The target is a bacterial peroxiredoxin.

Target sequence: MWSEEFDSKILYVQTHGVDDPGRSATPFFLAASAAAMDSEVMIYFTMYGPTLLQREVVDKIGPKGDRGQPLRHFIDQATTLGVRLLVCQPSLDLNDLELDSLIDGVEMIGGAAFNDLAINADAVISF

Starting minibinder sequence: SESSERKKEALIRLAKAFAEYIKEAGYEDIYEMIKPALEEMKGMDLKDAAEMVYKIAQKIMEIQ

The two are predicted to dock like this:
Amino acid sequence: MWSEEFDSKILYVQTHGVDDPGRSATPFFLAASAAAMDSEVMIYFTMYGPTLLQREVVDKIGPKGDRGQPLRHFIDQATTLGVRLLVCQPSLDLNDLELDSLIDGVEMIGGAAFNDLAINADAVISF
Amino acid sequence: SESSERKKEALIRLAKAFAEYIKEAGYEDIYEMIKPALEEMKGMDLKDAAEMVYKIAQKIMEIQ
């Protein structure tokens, strides 16, 4: 649920995963900047998105493969700025993943919770 | 404060990693815009640095 402490609420939706890790960079960048501007910010990982958050992946893959920073670097900077990470429960099942295979601090939500977040957000931006 | 400085450092690190990604992706014009901004951010407070990053990100969204 959104807090009542913030003037603006932005929900980013990440649909691409390890199939195209380069597409993960922009959502982290945008989310971090919005959080630094005192927006309440969440990234909702659906479809292939949850595959980016696996413990076995985040230190091994980055947006440019083995060049540059790994996914964990982008994730850690965003969460330091207050960005919350949410995963789609059906998408976990689709990818044969369980929540405990993901990094710590990820929240699993279902479709009703996502719809409630989207309805009450000031902006929803999908990637 | 120390919290704001830590957040600014995180923002700068993320912007730097993102700039490397943009350069490797072939968006040289965007990279040349980001590069000097990274140096300017060091002297800004968190709010001003965040506004700069947000404007850069908006331009990138228009191109993608």

All complexes described here are computer models, and the binding outcomes are predicted from them rather than measured.

## Trial 1: Y21→S and L46→N

Binder Y21, in helix 1, hydrogen-bonds to the backbone of target G22 and rests against G22, A25, P63 and K64. Binder L46, in helix 3, has no consistent target partner. With both substitutions, predicted binding drops. The variant has no reliable placement on the target. Losing the aromatic ring is the likelier cause, though the two effects cannot be separated.

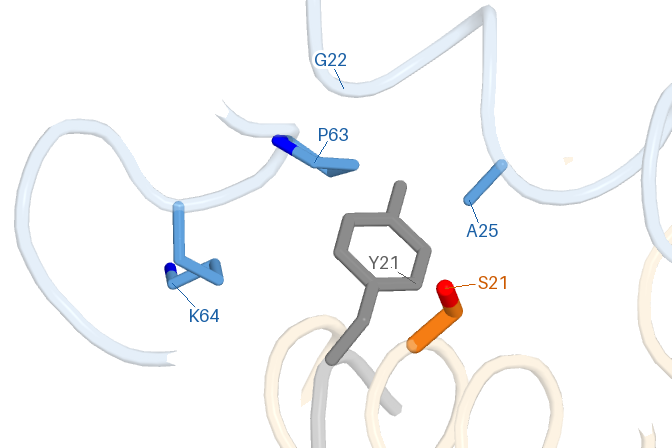
Y21→S overlaid on the earlier pose, with the old side chain gray, the new one orange, and target G22, A25, P63 and K64 blue. Throughout, dashed lines are the polar contacts of just the one model drawn; the text follows the consensus of the predictions, so the two can differ.

## Trial 2: R6→Y and F18→M

In binder helix 1, R6 grazes target T80, while F18 lies against target A25, T26 and F29. Compared with the best design so far, still the starting one, the variant shows a predicted loss of affinity. Its contacts are uncertain. Flexible methionine may fill this largely nonpolar patch less well than a ring, but R6→Y could also contribute.

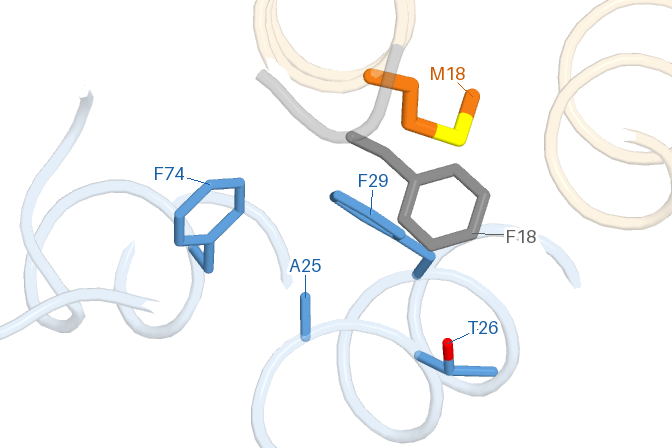
F18→M beside target A25, T26, F29 and F74.

## Trial 3: M61→A

Binder M61, in helix 3, touches target L30 and F127. The variant's computed affinity is lower than that of the best design so far. No dependable bound arrangement emerges. Alanine is probably too short to cover both hydrophobic residues.

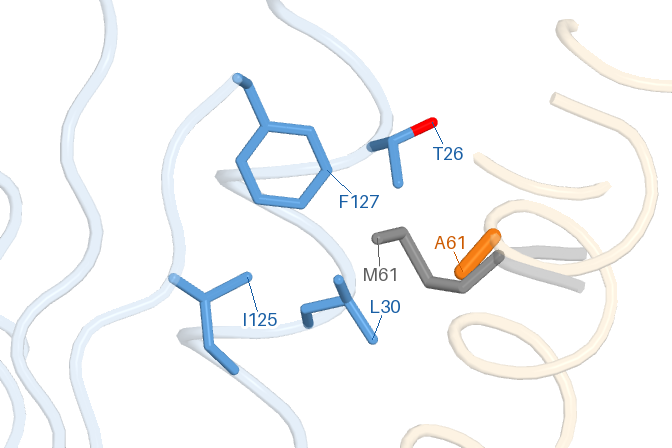
M61→A overlaid on the earlier pose, near target L30 and F127.

## Trial 4: E51→V and M61→Q

In binder helix 3, E51 meets target M37, and M61 meets target L30 and F127. Given these substitutions, modelled binding falls. The new contacts cannot be assigned. Glutamine is about as long as methionine but polar, so position 61 may need hydrophobicity as well as reach, although E51→V clouds that inference.

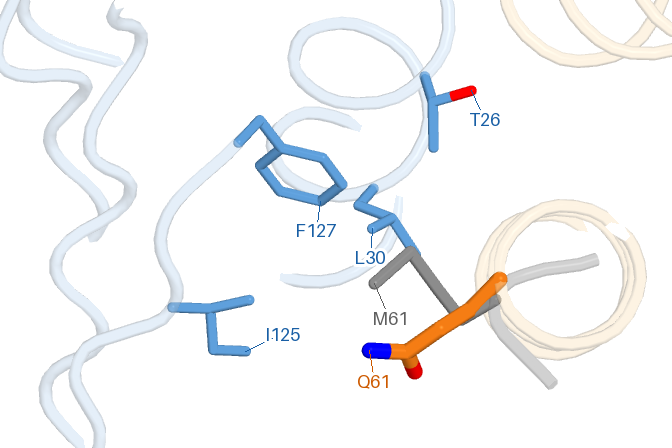
M61→Q superimposed on the earlier pose, near target L30 and F127.

## Trial 5: A10→G and F18→Q

Binder A10, in helix 1, sits against target Q77 and T80, and binder F18 against target A25, T26 and F29. Relative to the best design so far, the variant is predicted to lose affinity. Its placement is unresolved. Glycine may loosen the helix, and glutamine brings an amide to a mostly nonpolar surface; either could be responsible.

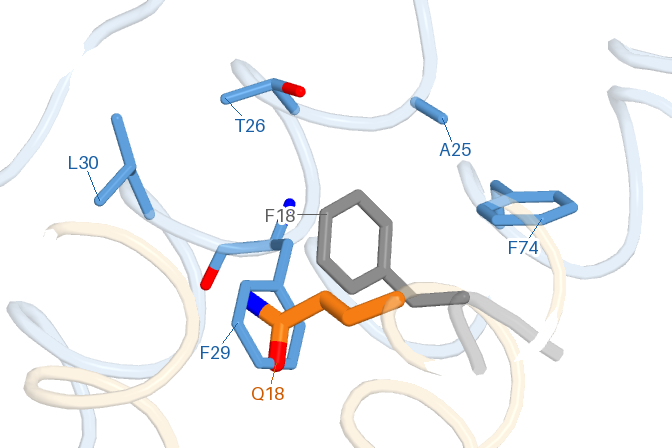
F18→Q overlaid on the earlier pose, near target A25, T26 and F29.

## Trial 6: A25→L and A50→G

The binder's own A25, in helix 1, only brushes target K64, while its A50, in helix 3, rests on target A36 and M37. Predicted affinity is far higher than for the best design so far, and both substitutions are carried forward.

Binder L25 now lies against target K64, and binder G50 lightly touches target S33, A36 and M37. Binder R6, L14 and L46 gain contacts with target T80, F74 and A36, respectively. Leucine may supply nonpolar reach, while removing a methyl group may let the helices settle closer. Neither substitution is tested alone, so the gain belongs to the pair.

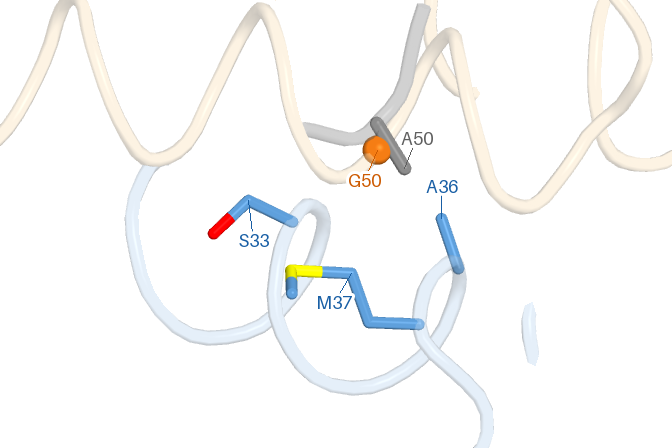
A50→G beside target S33, A36 and M37.

## Trial 7: A17→R

Binder A17, in helix 1, nestles against target Q69 and F74. With arginine here, predicted binding drops sharply. The model finds no convincing complex, plausibly because a long, charged side chain cannot fit a space suited to a methyl group.

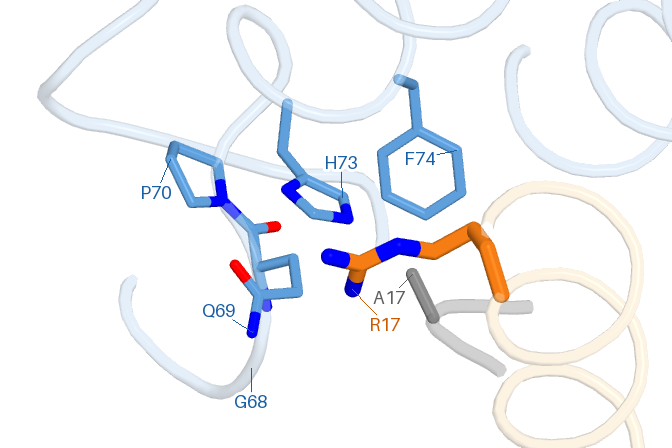
A17→R superimposed on the earlier pose, near target Q69, H73 and F74.

## Trial 8: R13→G

Binder R13, in helix 1, lies along target H73 and Q77, hydrogen-bonding to Q77 and making a backbone hydrogen bond with H73. Against the best design so far, the variant shows a loss of computed affinity. Glycine keeps only the backbone bond, and binder A57 loses target L30. The arginine side chain appears to provide both packing and a polar link, and glycine may also weaken the helix.

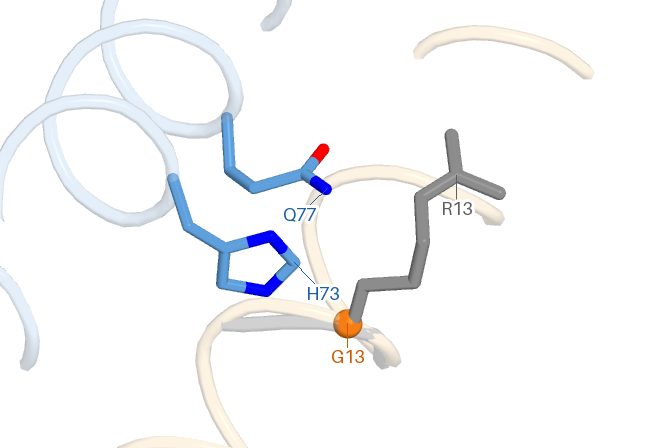
R13→G beside target H73 and Q77.

## Trial 9: A17→Y

This substitution puts a ring where binder A17 touches target Q69 and F74. Expected affinity is far lower than for the best design so far. Tyrosine keeps those partners and adds target H73 and Q77, but binder R13 loses its hold on H73, and binder L14 loses target F28. The ring seems to make its contacts at its neighbours' expense.

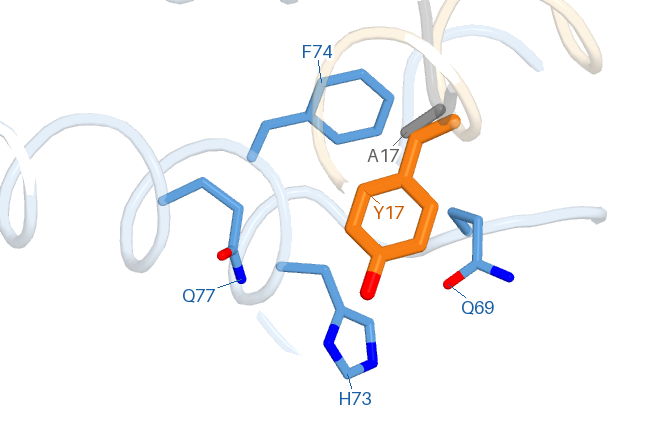
A17→Y among target Q69, H73, F74 and Q77.

## Trial 10: F18→H

In the best design so far, binder F18 contacts target A25 and F29. Given histidine, modelled binding falls steeply. H18 retains only F29. Binder L14 loses target F28 and A32, and binder R13 loses its backbone bond with target H73, although binder G50 gains one with target S33. A smaller, more polar ring apparently cannot sustain this hydrophobic cluster.

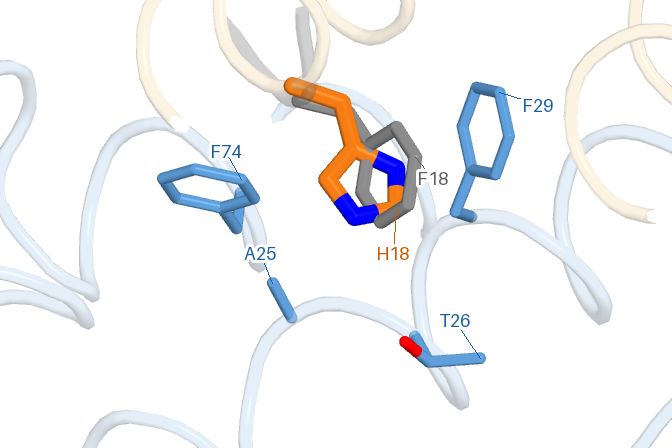
F18→H beside target A25, T26, F29 and F74.

## Trial 11: A10→R

Binder A10 presents its methyl group to target Q77 and T80. Compared with the best design so far, the arginine variant loses predicted affinity. The binder shifts, bringing R10 to target A36 and L81. Binder K7 trades target L81 for a salt bridge with D38, binder L11 moves from target A32 to S33 and M37, and binder R6 leaves target T80. Arginine's bulk probably forces this less favorable seating.

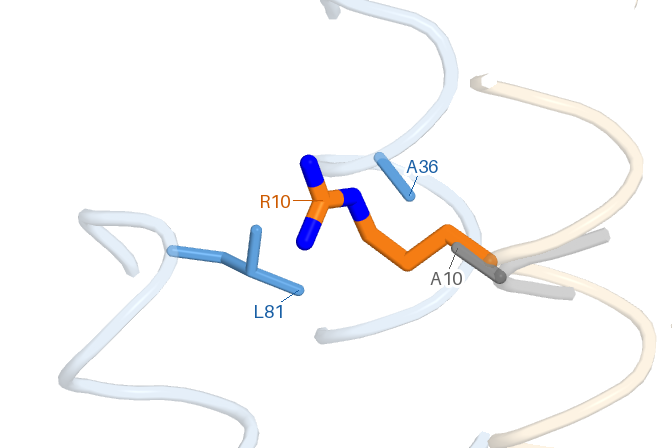
A10→R near target A36 and L81, with the old binder overlaid on the new pose.

## Trial 12: R6→T

Binder R6 leans on target T80 in the best design so far. With threonine, computed affinity is lower. T6 scarcely reaches T80, binder R13 loses its backbone bond with target H73, and binder L14 loses target A32 and F74. Threonine's short reach and weaker helix preference may unsettle packing farther along the helix.

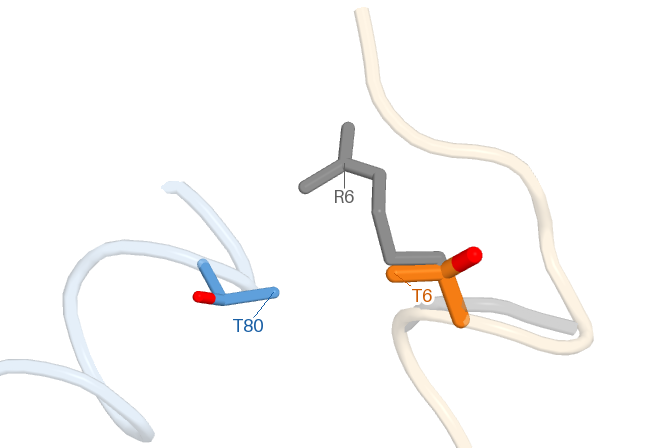
R6→T beside target T80.

## Trial 13: K7→Y and E24→Q

In binder helix 1, K7 touches target L81, while E24 contacts target K64 and forms a salt bridge with R67. With both substitutions, predicted binding drops greatly. No trustworthy pose results. Glutamine gives up the negative charge and tyrosine may crowd L81, but their shares of the loss are unknown.

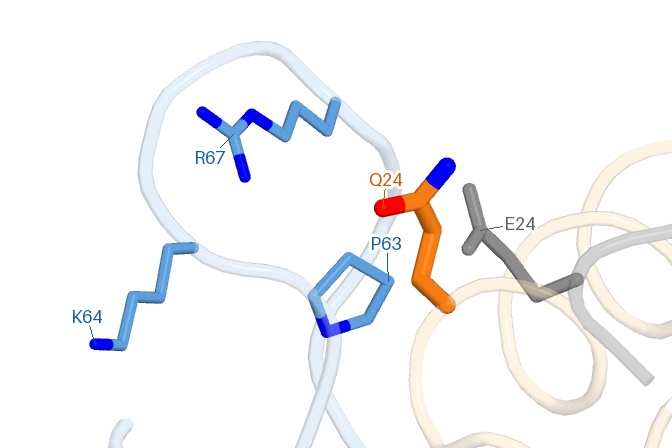
E24→Q beside target P63, K64 and R67.

## Trial 14: K7→T and G50→E

Binder K7 rests on target L81, and binder G50 skims target S33, A36 and M37. Relative to the best design so far, the variant shows a large predicted loss of affinity. Its bound geometry is uncertain. Glutamate may push bulk and charge into a close, mostly nonpolar junction, while threonine may fall short of L81.

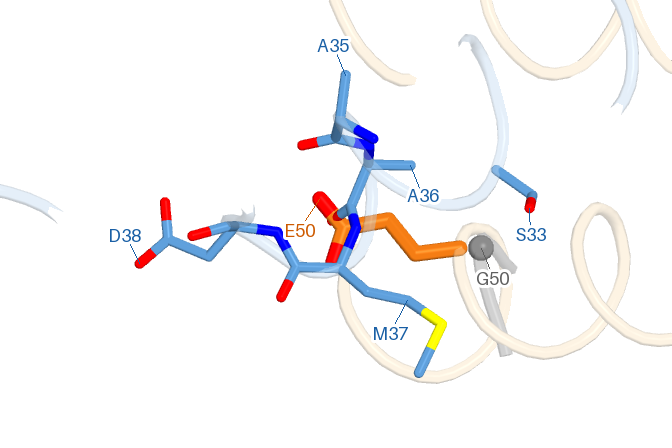
G50→E overlaid on the earlier pose, near target S33, A36, M37 and D38.

## Trial 15: Y21→W

Binder Y21 contacts target G22, A25 and P63 and hydrogen-bonds to the G22 backbone. The variant's predicted affinity is higher than that of the best design so far, and the substitution is carried forward.

W21 preserves the hydrogen bond and spreads across target A25, I61, G62, P63 and F74. Binder F18, E24 and L25 gain target F74, P63 and G22, respectively, though binder R13 loses its backbone bond with target H73. The indole probably fills this site more completely while still offering a hydrogen-bond donor.

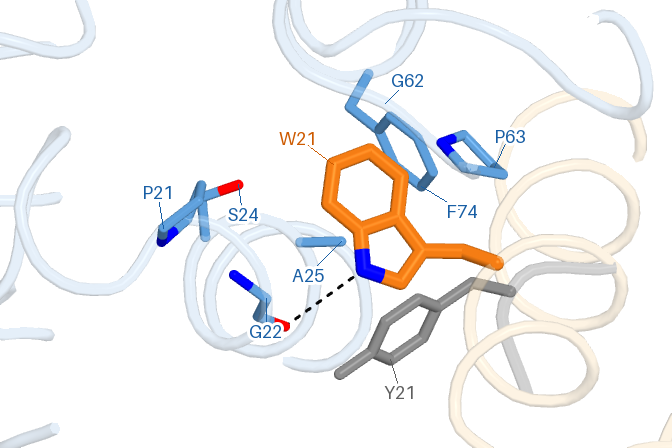
Y21→W among target G22, A25, G62, P63 and F74.

## Trial 16: A17→Y

With W21 in place, binder A17 still sits against target Q69 and F74. Given tyrosine in this setting, modelled binding drops. Y17 again adds target H73 and Q77, while binder R13, W21 and I34 lose target H73, I61 and F29, respectively. As in trial 9, bulk here seems to disturb the surrounding fit.

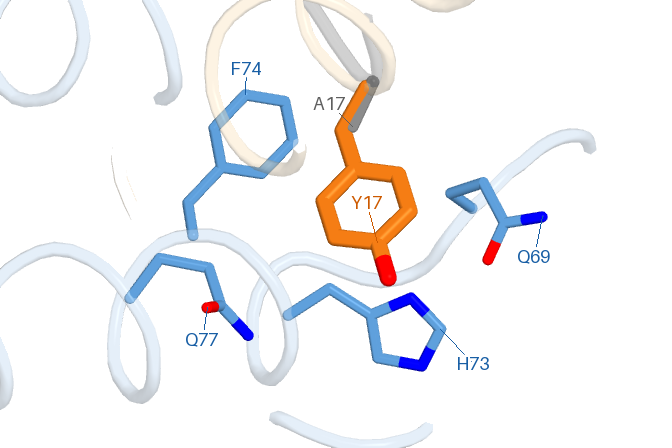
A17→Y beside target Q69, H73, F74 and Q77.

## Trial 17: A17→Y and M61→A

Binder A17 touches target Q69 and F74, and binder M61 spans target L30 and F127. Compared with the best design so far, the variant shows a large loss of predicted affinity. Y17 contacts target H73 and F74, and A61 keeps only F127. Binder A10 loses target Q77 and T80, and binder R13 loses target H73, although binder L11, W21 and Y54 gain target A36, L71 and L30, respectively. Each substitution is unfavorable alone in earlier trials, so both probably contribute.

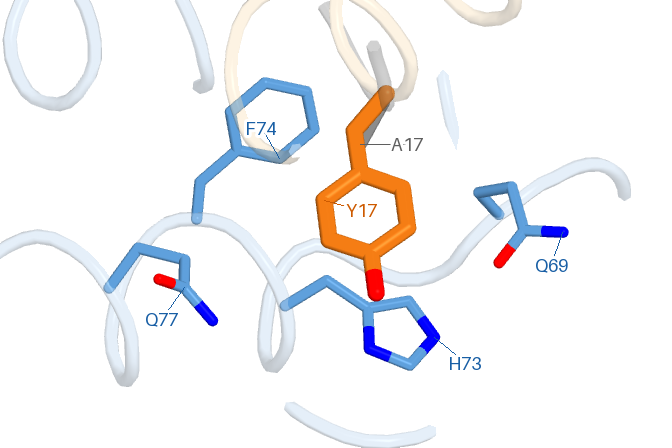
A17→Y shown with target Q69, H73, F74 and Q77.

## What the target wants from a binder

The best design overall comes from trial 15. It carries Y21→W, A25→L and A50→G, has a confidently modelled interface, and is predicted to bind far better than the starting design.

Final sequence: SESSERKKEALIRLAKAFAEWIKELGYEDIYEMIKPALEEMKGMDLKDAGEMVYKIAQKIMEIQ

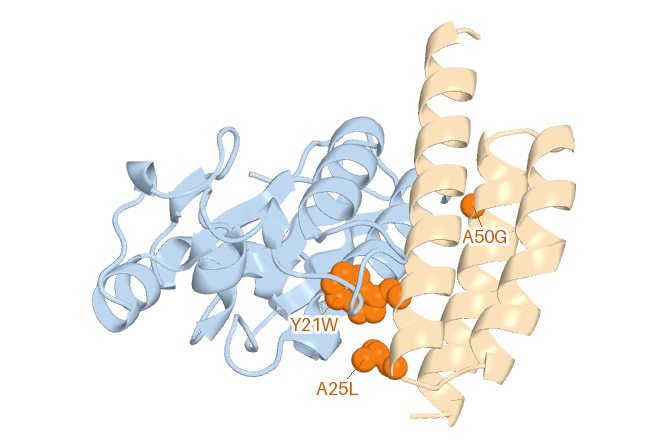
The final complex, with the target pale blue, the binder pale orange, and side chains that differ from the start as orange spheres.

The predictions favor a hydrophobic core, with binder L14 and F18 against target F29 and F74, and binder I34, V53, I56, A57 and I60 also gathered around F29. They favor a large aromatic hydrogen-bond donor at binder position 21 and a long nonpolar side chain at 61, facing target L30 and F127. On the binder, leucine at 25 and glycine at 50 are favored as a pair, alanine at 10 and 17, and arginine at 6 and 13 over the shorter replacements tried.

The predictions argue against bulk at binder positions 10 and 17, polarity at 18 and shortening at 61. Changes to binder K7, E24 and E51, and glutamate at 50, fare poorly only in paired substitutions, so those warnings are less certain. Extra contacts at one position are not enough; the predictions favor side chains that also preserve their neighbours' packing.